# Notebook: nanobody variants against a macro domain

The target is a macro domain-containing protein; macro domains are best known for binding ADP-ribose. The chain shown may be one domain of a longer protein.

Target sequence: MSRIRIEKISITDAGTDCIVNAANSELVGGSGVCGAIFNAAGWDQLQKACDAIGHCDTGSAVITPAFKLNAKYIIHAVGPVWHGGHRHEPQLLYSCYQASLKLAEENGCHSIAFPLISAGIYGYPKDQAWRKALQACNDYLEKHPDSDLDIVFAVLDPVILQMGKDELQKQMK

The binder is a nanobody, numbered sequentially along its chain, not by an antibody scheme.

Starting nanobody sequence: QVQLQESGGGLVQAGGSLRLSCAASGSIESLDFVTWYRQAPGKQREWVATMLSGKLLIYASSVEGRFTLSRDNAKNTVYLQMNSLKPEDTAVYYCNLLLRNGGYWGQGTQVTVSS

Modelled complex:
């Protein structure tokens, strides 16, 4: 029974309790998924909340109100920049997924939507990013059998989407 | 564990005022966000205002200048003073408290603004 779904939707339209931003460590509004989330939530409002927190280490996550975004919370997860895989990037990517799932659970969320963290401008190879993302989510659910958290990956790019669906199908075998 | 109780809703004529209260019981830690949302029938929940760490106040553009957040630390209560009310402000108002170790919601208080 899969509690993990991959959907062709904008993350800002996911309708989940939590929306995960692919954040930088300075918690500053950017481009791509981050920019879409900041625009939907209200750029100035979300930036003020992020500035009050100040910083989030790579491999970690922090939580803010969602403001205008249709969710209860935004979780700002900081994935690694890809430098070839020998600077702990796999462990850091795993860690930011785990931190995000823990924050969602601790704050009473029953659903969470992720982008494919670090796979855009941060350059993490997409196939490896998918394997790590799904590993982290499966490990969390296995370790927390009483969790009712539903996990959605929100992906618009059709190539990235199909890669994720293929990877999810392999793990279900 | 924190419990939240909203109060202060009611029926008021356009142009009138109400003060909503969000009273918290139990332990409250620093670095919290207190947020008011509202939801009219058949509509999505709308963000109204947020107090960050008890001193930074942020308002939605639709209420800025008319609504004011304040806090009474002795009573562990956040207030939303609503002035110059419009029929468009009619909704159930919810208080949310986001702490480092958990988020809490109240049950809501109805505000009805008649024309």
């Amino acid at each position: 029974m899969s509690r993990i779904r991959i959907e062709k939707i904008s993350i800002t339209d996911a309708g989940t309790d939590c929306i995960v931003n692919a954040a930088n460590s300075e918690l500053v509004g950017g481009s791509g998924v981050c920019g879409a989330i900041f625009n939907a939530a209200g750029w100035d409002q979300l930036q003020k909340a992020c500035d009050a927190i100040g910083h989030c280490d790579t491999g970690s996550a922090v939580i803010t109100p969602a403001f205008k975004l249709n969710a209860k919370y935004i979780i700002h997860a900081v994935g690694p920049v890809w430098h070839g895989g020998h600077r702990h990037e796999p462990q850091l990517l795993y860690s930011c997924y785990q931190a995000s799932l823990k924050l969602a659970e601790e704050n009473g969320c029953h659903s969470i939507a992720f982008p494919l963290i670090s796979a855009g401008i941060y350059g993490y190879p997409k196939d490896q990013a998918w394997r790590k993302a799904l590993q982290a989510c499966n490990d969390y659910l296995e370790k927390h059998p009483d969790s009712d958290l539903d996990i959605v990956f929100a992906v618009l790019d059709p190539v990235i989407l199909q890669m994720g669906k293929d990877e999810l199908q392999k793990q279900m075998k | 564990q924190v419990q939240l109780q909203e109060s202060g809703g009611g029926l008021v004529q356009a142009g009138g005022s109400l003060r909503l209260s969000c009273a918290a019981s139990g332990s409250i830690e620093s670095l919290d966000f207190v947020t008011w949302y509202r939801q009219a029938p058949g509509k999505q929940r709308e963000w109204v205002a947020t107090m960050l760490s008890g001193k930074l106040l942020i308002y939605a553009s639709s209420v800025e200048g008319r609504f004011t957040l304040s806090r009474d630390n002795a009573k562990n209560t956040v207030y939303l003073q609503m002035n110059s009310l419009k029929p468009e402000d009619t909704a159930v108002y919810y208080c949310n408290l986001l702490l480092r170790n958990g988020g809490y919601w109240g049950q809501g208080t109805q505000v009805t603004v008649s024309s």

Structures and outcomes here are all computed: each shift in binding is a prediction, not a measurement.

The site on the target combines helix residues (Q45, K48, A49, A52, I53, L103, E106, N107), strand residues (A61 to T64, and Y73) and the loop residues P65 to K68 and N70 to K72. It is partly greasy, with positive charge at K48, K68 and K72. In the starting model, the binder's F33 lies against target A49 and P65, its L52 against A49, its I58 against Q45 and K48, and its L98 against I63, T64, P65 and Y73. W47 and T50 meet F67, N96 hydrogen-bonds to Y73, and the backbone of G103 hydrogen-bonds to N107.

Each variant is built on the best design so far, called the reference.

1. The first substitution is G103→V, in CDR3. G103 has no side chain, and its backbone hydrogen-bonds to target N107. The variant scores far below the reference in the prediction, and the starting design stays the reference. The model gives no trustworthy placement for V103, so its contacts cannot be read. A likely reason is bulk: valine adds a side chain where glycine has none.

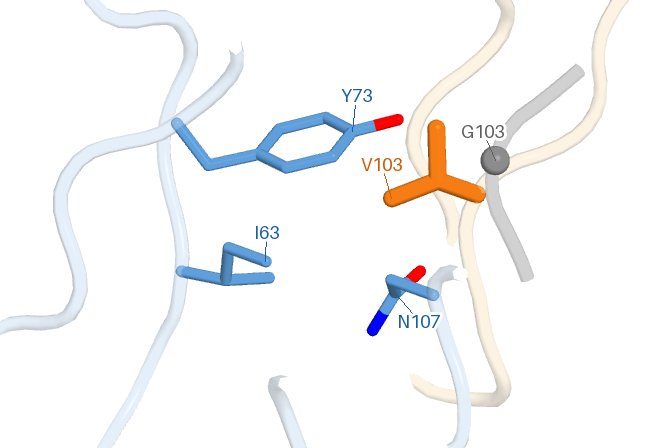
Close-up of G103→V, with the old residue in gray, the new side chain in orange and the target's I63, Y73 and N107 in blue. Dashes in these pictures mark polar contacts in a single prediction; the text follows the consensus of the predictions, so the two can differ.

2. This variant pairs two CDR1 substitutions, F33→Y and T35→N. F33 sits against target A49 and P65, while T35 only grazes P65. The pair is expected to be a much weaker binder, so neither substitution is kept. The new interface is too uncertain to describe. Added polarity beside a nonpolar patch may be the problem, though the two changes cannot be separated.

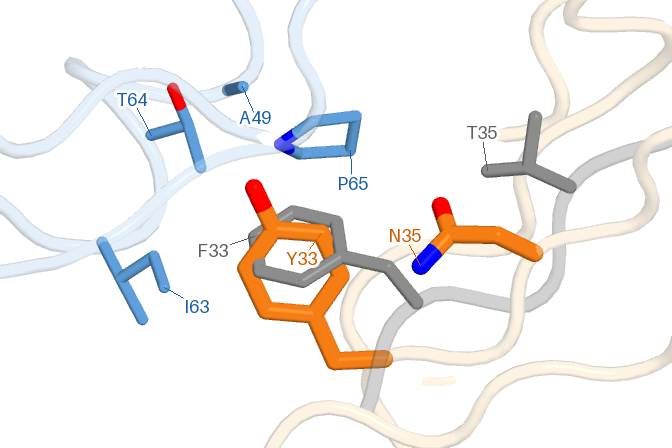
Close-up of F33→Y and T35→N, with the target's A49, I63, T64 and P65.

3. Two loops change together: L52→A in CDR2 and G103→D in CDR3. L52 rests on target A49, and the backbone of G103 hydrogen-bonds to N107. In the prediction the variant comes out far behind, and the reference is unchanged. Again no reliable new contacts are available. Alanine offers less nonpolar surface than leucine, which may contribute, but the share owed to each substitution is unknown.

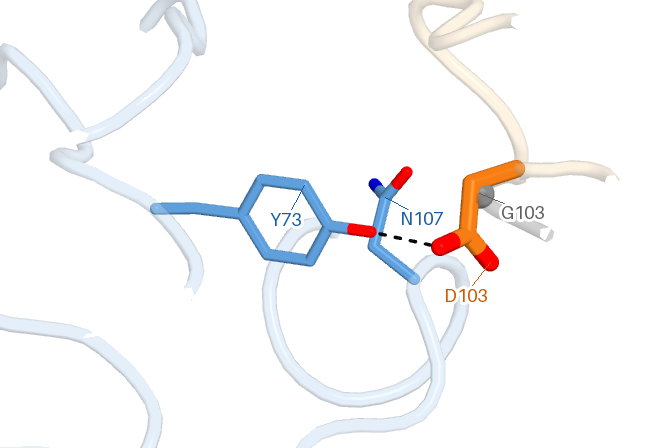
Close-up of G103→D, with the target's Y73 and N107.

4. I58→L is a substitution in CDR2. I58 lies against target Q45 and K48. The variant comes out ahead in the prediction by a plain margin, and L58 is carried into the reference. L58 still touches Q45, but now meets F67 instead of K48. Trading contact with a charged lysine for contact with an aromatic ring plausibly suits a greasy side chain.

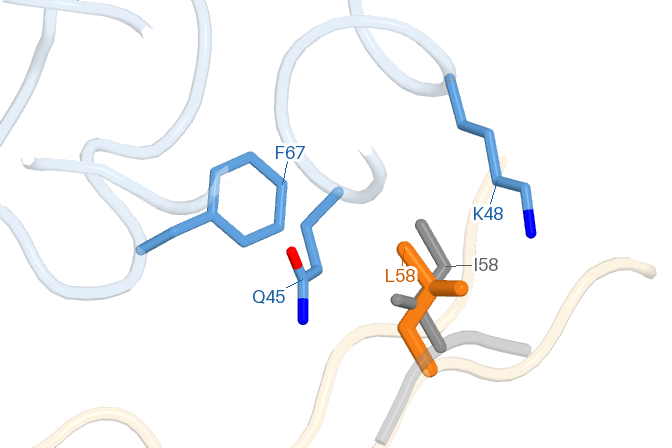
Close-up of I58→L, with the target's Q45, K48 and F67.

5. L98→A trims a CDR3 side chain that reaches target I63, T64 and Y73. This variant is expected to be a much weaker binder than the reference, which keeps L98. A98 retains only Y73. Elsewhere, the binder's T50 loses F67, its L52 trades K48 for A52, and the backbone of G103 gains a hydrogen bond to the backbone of E106. The simplest inference is that alanine is too small to fill the space leucine occupied.

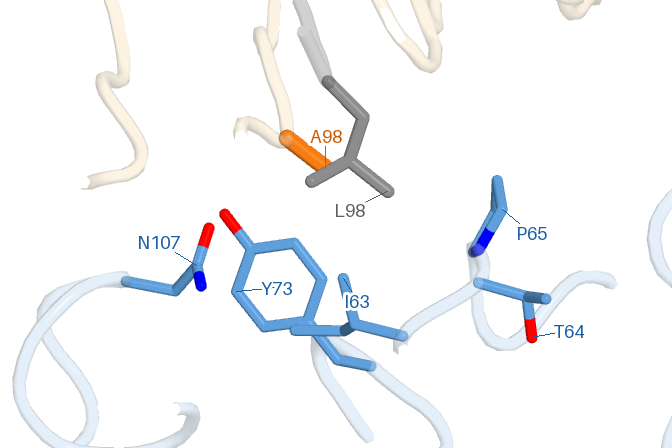
Close-up of L98→A, with the target's I63, T64, P65, Y73 and N107.

6. F33→I replaces an aromatic side chain in CDR1 with a smaller aliphatic one. In the current reference, F33 touches target A49, I53 and P65. The prediction puts the two designs about level, so F33 stays. I33 keeps only P65, and the binder's N96 no longer packs against Y73. Isoleucine is still nonpolar, which may be why the lost contacts cost so little.

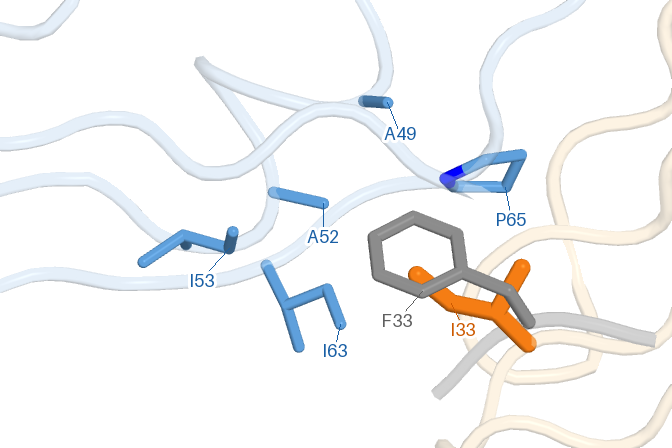
Close-up of F33→I, with the target's A49, A52, I53, I63 and P65.

7. Here F33→D in CDR1 is combined with S53→R in CDR2. F33 touches target A49, I53 and P65; S53 makes only slight contact with A52. The variant scores far below the reference in the prediction, and both substitutions are dropped. No dependable pose shows where the new side chains go. A negative charge facing a nonpolar patch is a reasonable suspect, but S53→R may share the blame.

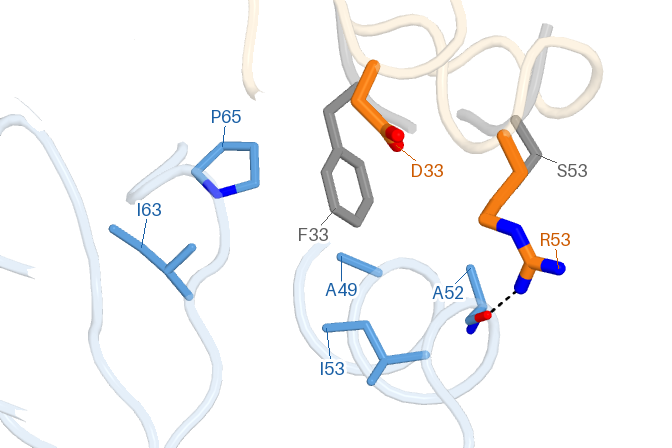
Close-up of F33→D and S53→R, with the target's A49, A52, I53, I63 and P65.

8. L58→T returns to the CDR2 position where leucine now touches target Q45 and F67. The variant is predicted to be a weaker binder, and L58 remains. T58 holds Q45 but loses F67. Nearby, the binder's L52 exchanges K48 and A49 for A52, and W105 loses Y73. Threonine is smaller and more polar than leucine, so it probably offers F67 less.

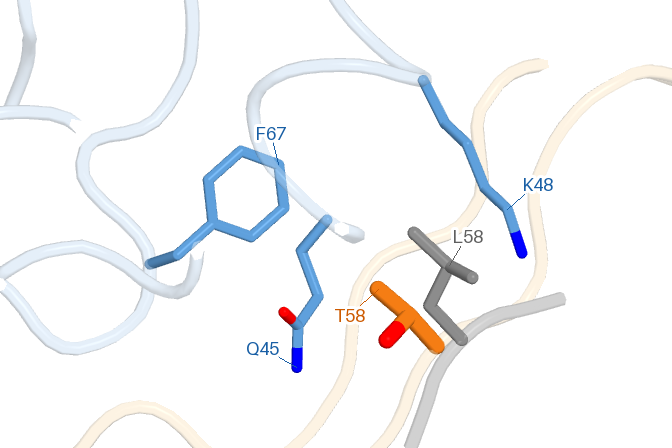
Close-up of L58→T, with the target's Q45, K48 and F67.

9. L52→I, in CDR2, swaps one nonpolar side chain for another of the same size but different branching. L52 lies against target K48 and A49. The variant is expected to be a much stronger binder, and I52 joins L58 in the reference. Yet I52 touches the same two residues, so the contacts do not explain the gain.

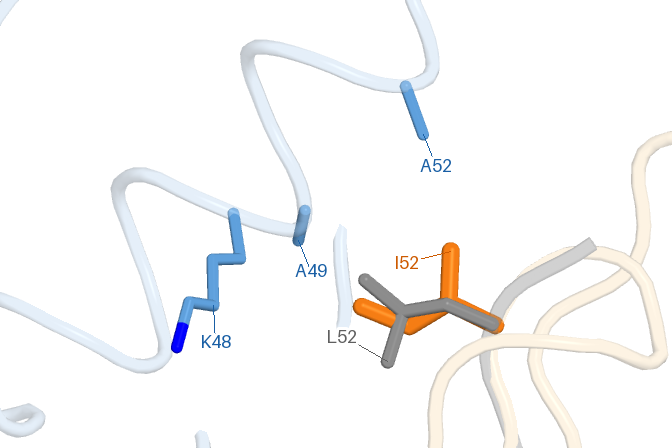
Close-up of L52→I, with the target's K48, A49 and A52.

10. T50→L puts a larger, nonpolar side chain in CDR2, where T50 meets the ring of target F67. In the prediction this variant falls far behind the reference, and T50 is retained. L50 still touches F67, while the binder's W47 loses its contact with K68. One lost contact seems too little to account for so large a drop, and the cause stays open.

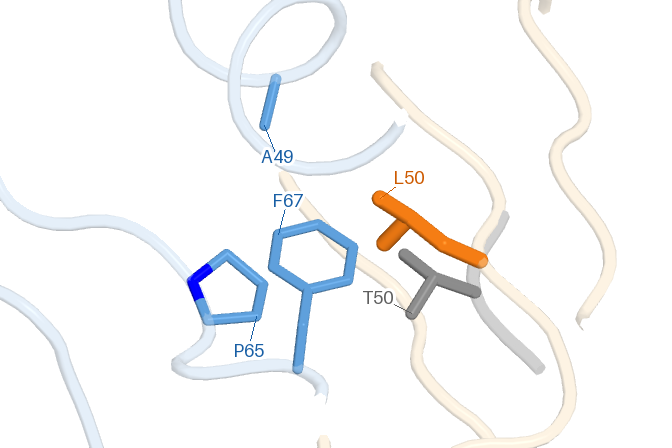
Close-up of T50→L, with the target's A49, P65 and F67.

11. Two CDR3 substitutions arrive together, N96→Q and G102→R. N96 packs against target Y73 and hydrogen-bonds to it; G102 lies only loosely near E106 and N107. The pair scores above the reference in the prediction, a plain gain, and both are carried forward. The Q96 side chain now hydrogen-bonds to the backbone of K72, while R102 stays as loosely placed as the glycine was. The side chains of the binder's Y37 and N101 also gain hydrogen bonds, to the backbones of F67 and I63. This added polar pairing may underlie the gain, but it cannot be assigned to either substitution.

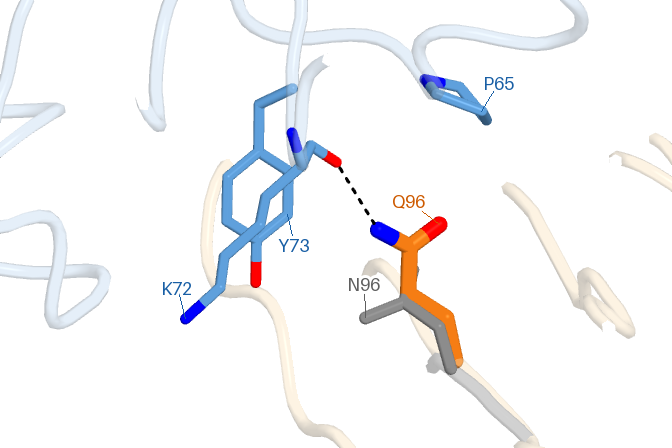
Close-up of N96→Q, with the target's P65, K72 and Y73.

12. L98→N and N101→S also fall in CDR3. L98 packs against target I63, T64, P65 and Y73. N101 touches I63 and L103, its side chain hydrogen-bonds to the backbone of I63, and its own backbone hydrogen-bonds to N107. The variant is expected to be a weaker binder, so L98 and N101 stay. N98 hydrogen-bonds to Y73 and N107 but packs only on Y73; S101 keeps just the backbone bond to N107. The new polar contacts apparently do not repay the lost nonpolar ones, though the two substitutions are not separated.

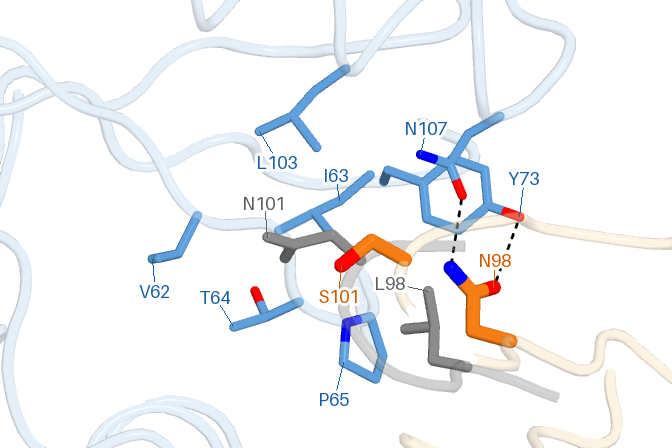
Close-up of L98→N and N101→S, with the target's V62, I63, T64, P65, Y73, L103 and N107.

13. Y104→F removes a hydroxyl group in CDR3 from a residue that only skims target Y73. The prediction shows no real difference from the reference, which keeps Y104. F104 skims Y73 in the same way. With so little contact on either side of the change, the hydroxyl probably does little at this interface.

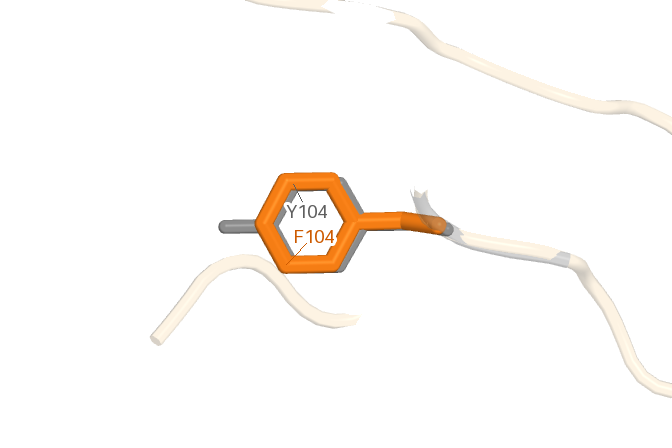
Close-up of Y104→F, with no target residue near enough to be drawn.

14. T50→I tests the CDR2 position facing target F67 once more. The variant is predicted to bind about as well as the reference, and T50 stays. I50 keeps F67, the binder's Y37 also packs there, and W47 loses K68. Because L50 cost W47 the same contact, that loss does not explain its poor showing. Leucine and isoleucine match in size and polarity, so side-chain shape may matter here.

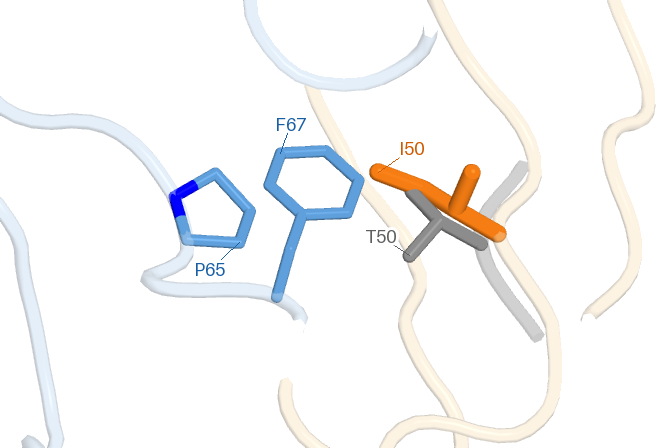
Close-up of T50→I, with the target's P65 and F67.

15. I52→K in CDR2 is joined by L98→V in CDR3. I52 lies against target K48 and A49; L98 spans I63, T64, P65 and Y73. The variant comes out far behind in the prediction, and neither substitution is kept. K52 touches only A52 of the target, and V98 only Y73. A positive charge placed near K48 may be repelled, but the shortened side chain at 98 could matter as well.

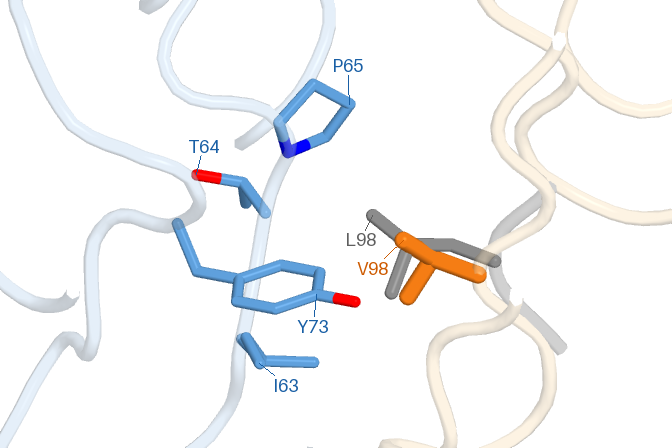
Close-up of L98→V, with the target's I63, T64, P65 and Y73.

The best design overall is therefore the reference set by variant 11. It carries I58→L, L52→I, N96→Q and G102→R, and is predicted to be a far stronger binder than the start.

Final nanobody sequence: QVQLQESGGGLVQAGGSLRLSCAASGSIESLDFVTWYRQAPGKQREWVATMISGKLLLYASSVEGRFTLSRDNAKNTVYLQMNSLKPEDTAVYYCQLLLRNRGYWGQGTQVTVSS

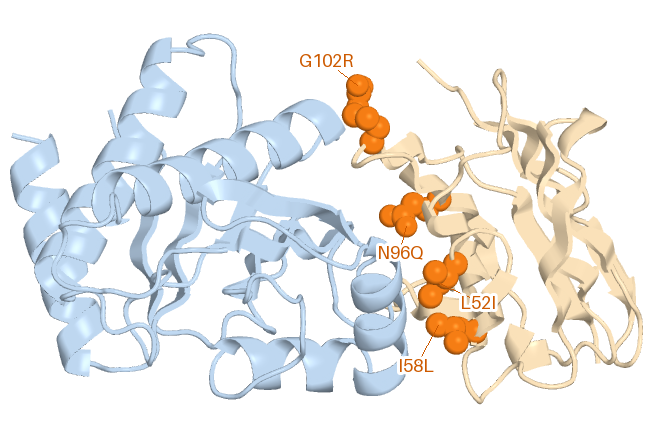
The whole final complex, with the target pale blue, the binder pale orange and the side chains that differ from the start shown as orange spheres.

What does this target want from a binder? The predictions favor a nonpolar core. Position 98 calls for leucine, which spans I63, T64, P65 and Y73: alanine alone fares far worse, and asparagine and valine both appear in losing pairs. Position 33, facing A49, I53 and P65, accepts phenylalanine or isoleucine; tyrosine and aspartate fail there, though only alongside other changes. Position 58 favors leucine over isoleucine or threonine, near Q45 and F67. Position 52 favors isoleucine over leucine beside K48 and A49, for reasons the contacts do not show; alanine and lysine lose there, each in a pair.

Around that core, shape and polar pairing count. Position 50 tolerates threonine or isoleucine against F67, but not leucine. Position 103 is best left as glycine, its backbone bonded to N107: valine alone is strongly disfavored, and aspartate fails in a pair. Glutamine at 96 and arginine at 102 are favored together, with their separate shares unknown. Asparagine at 101 is worth keeping for its bonds to I63 and N107, though its only replacement was tested with a change at 98. Position 104 can be tyrosine or phenylalanine. The main things to avoid are shortening or polarizing the side chain at 98, adding bulk at 103 and, more tentatively, putting charge at 33 or a positive charge beside K48.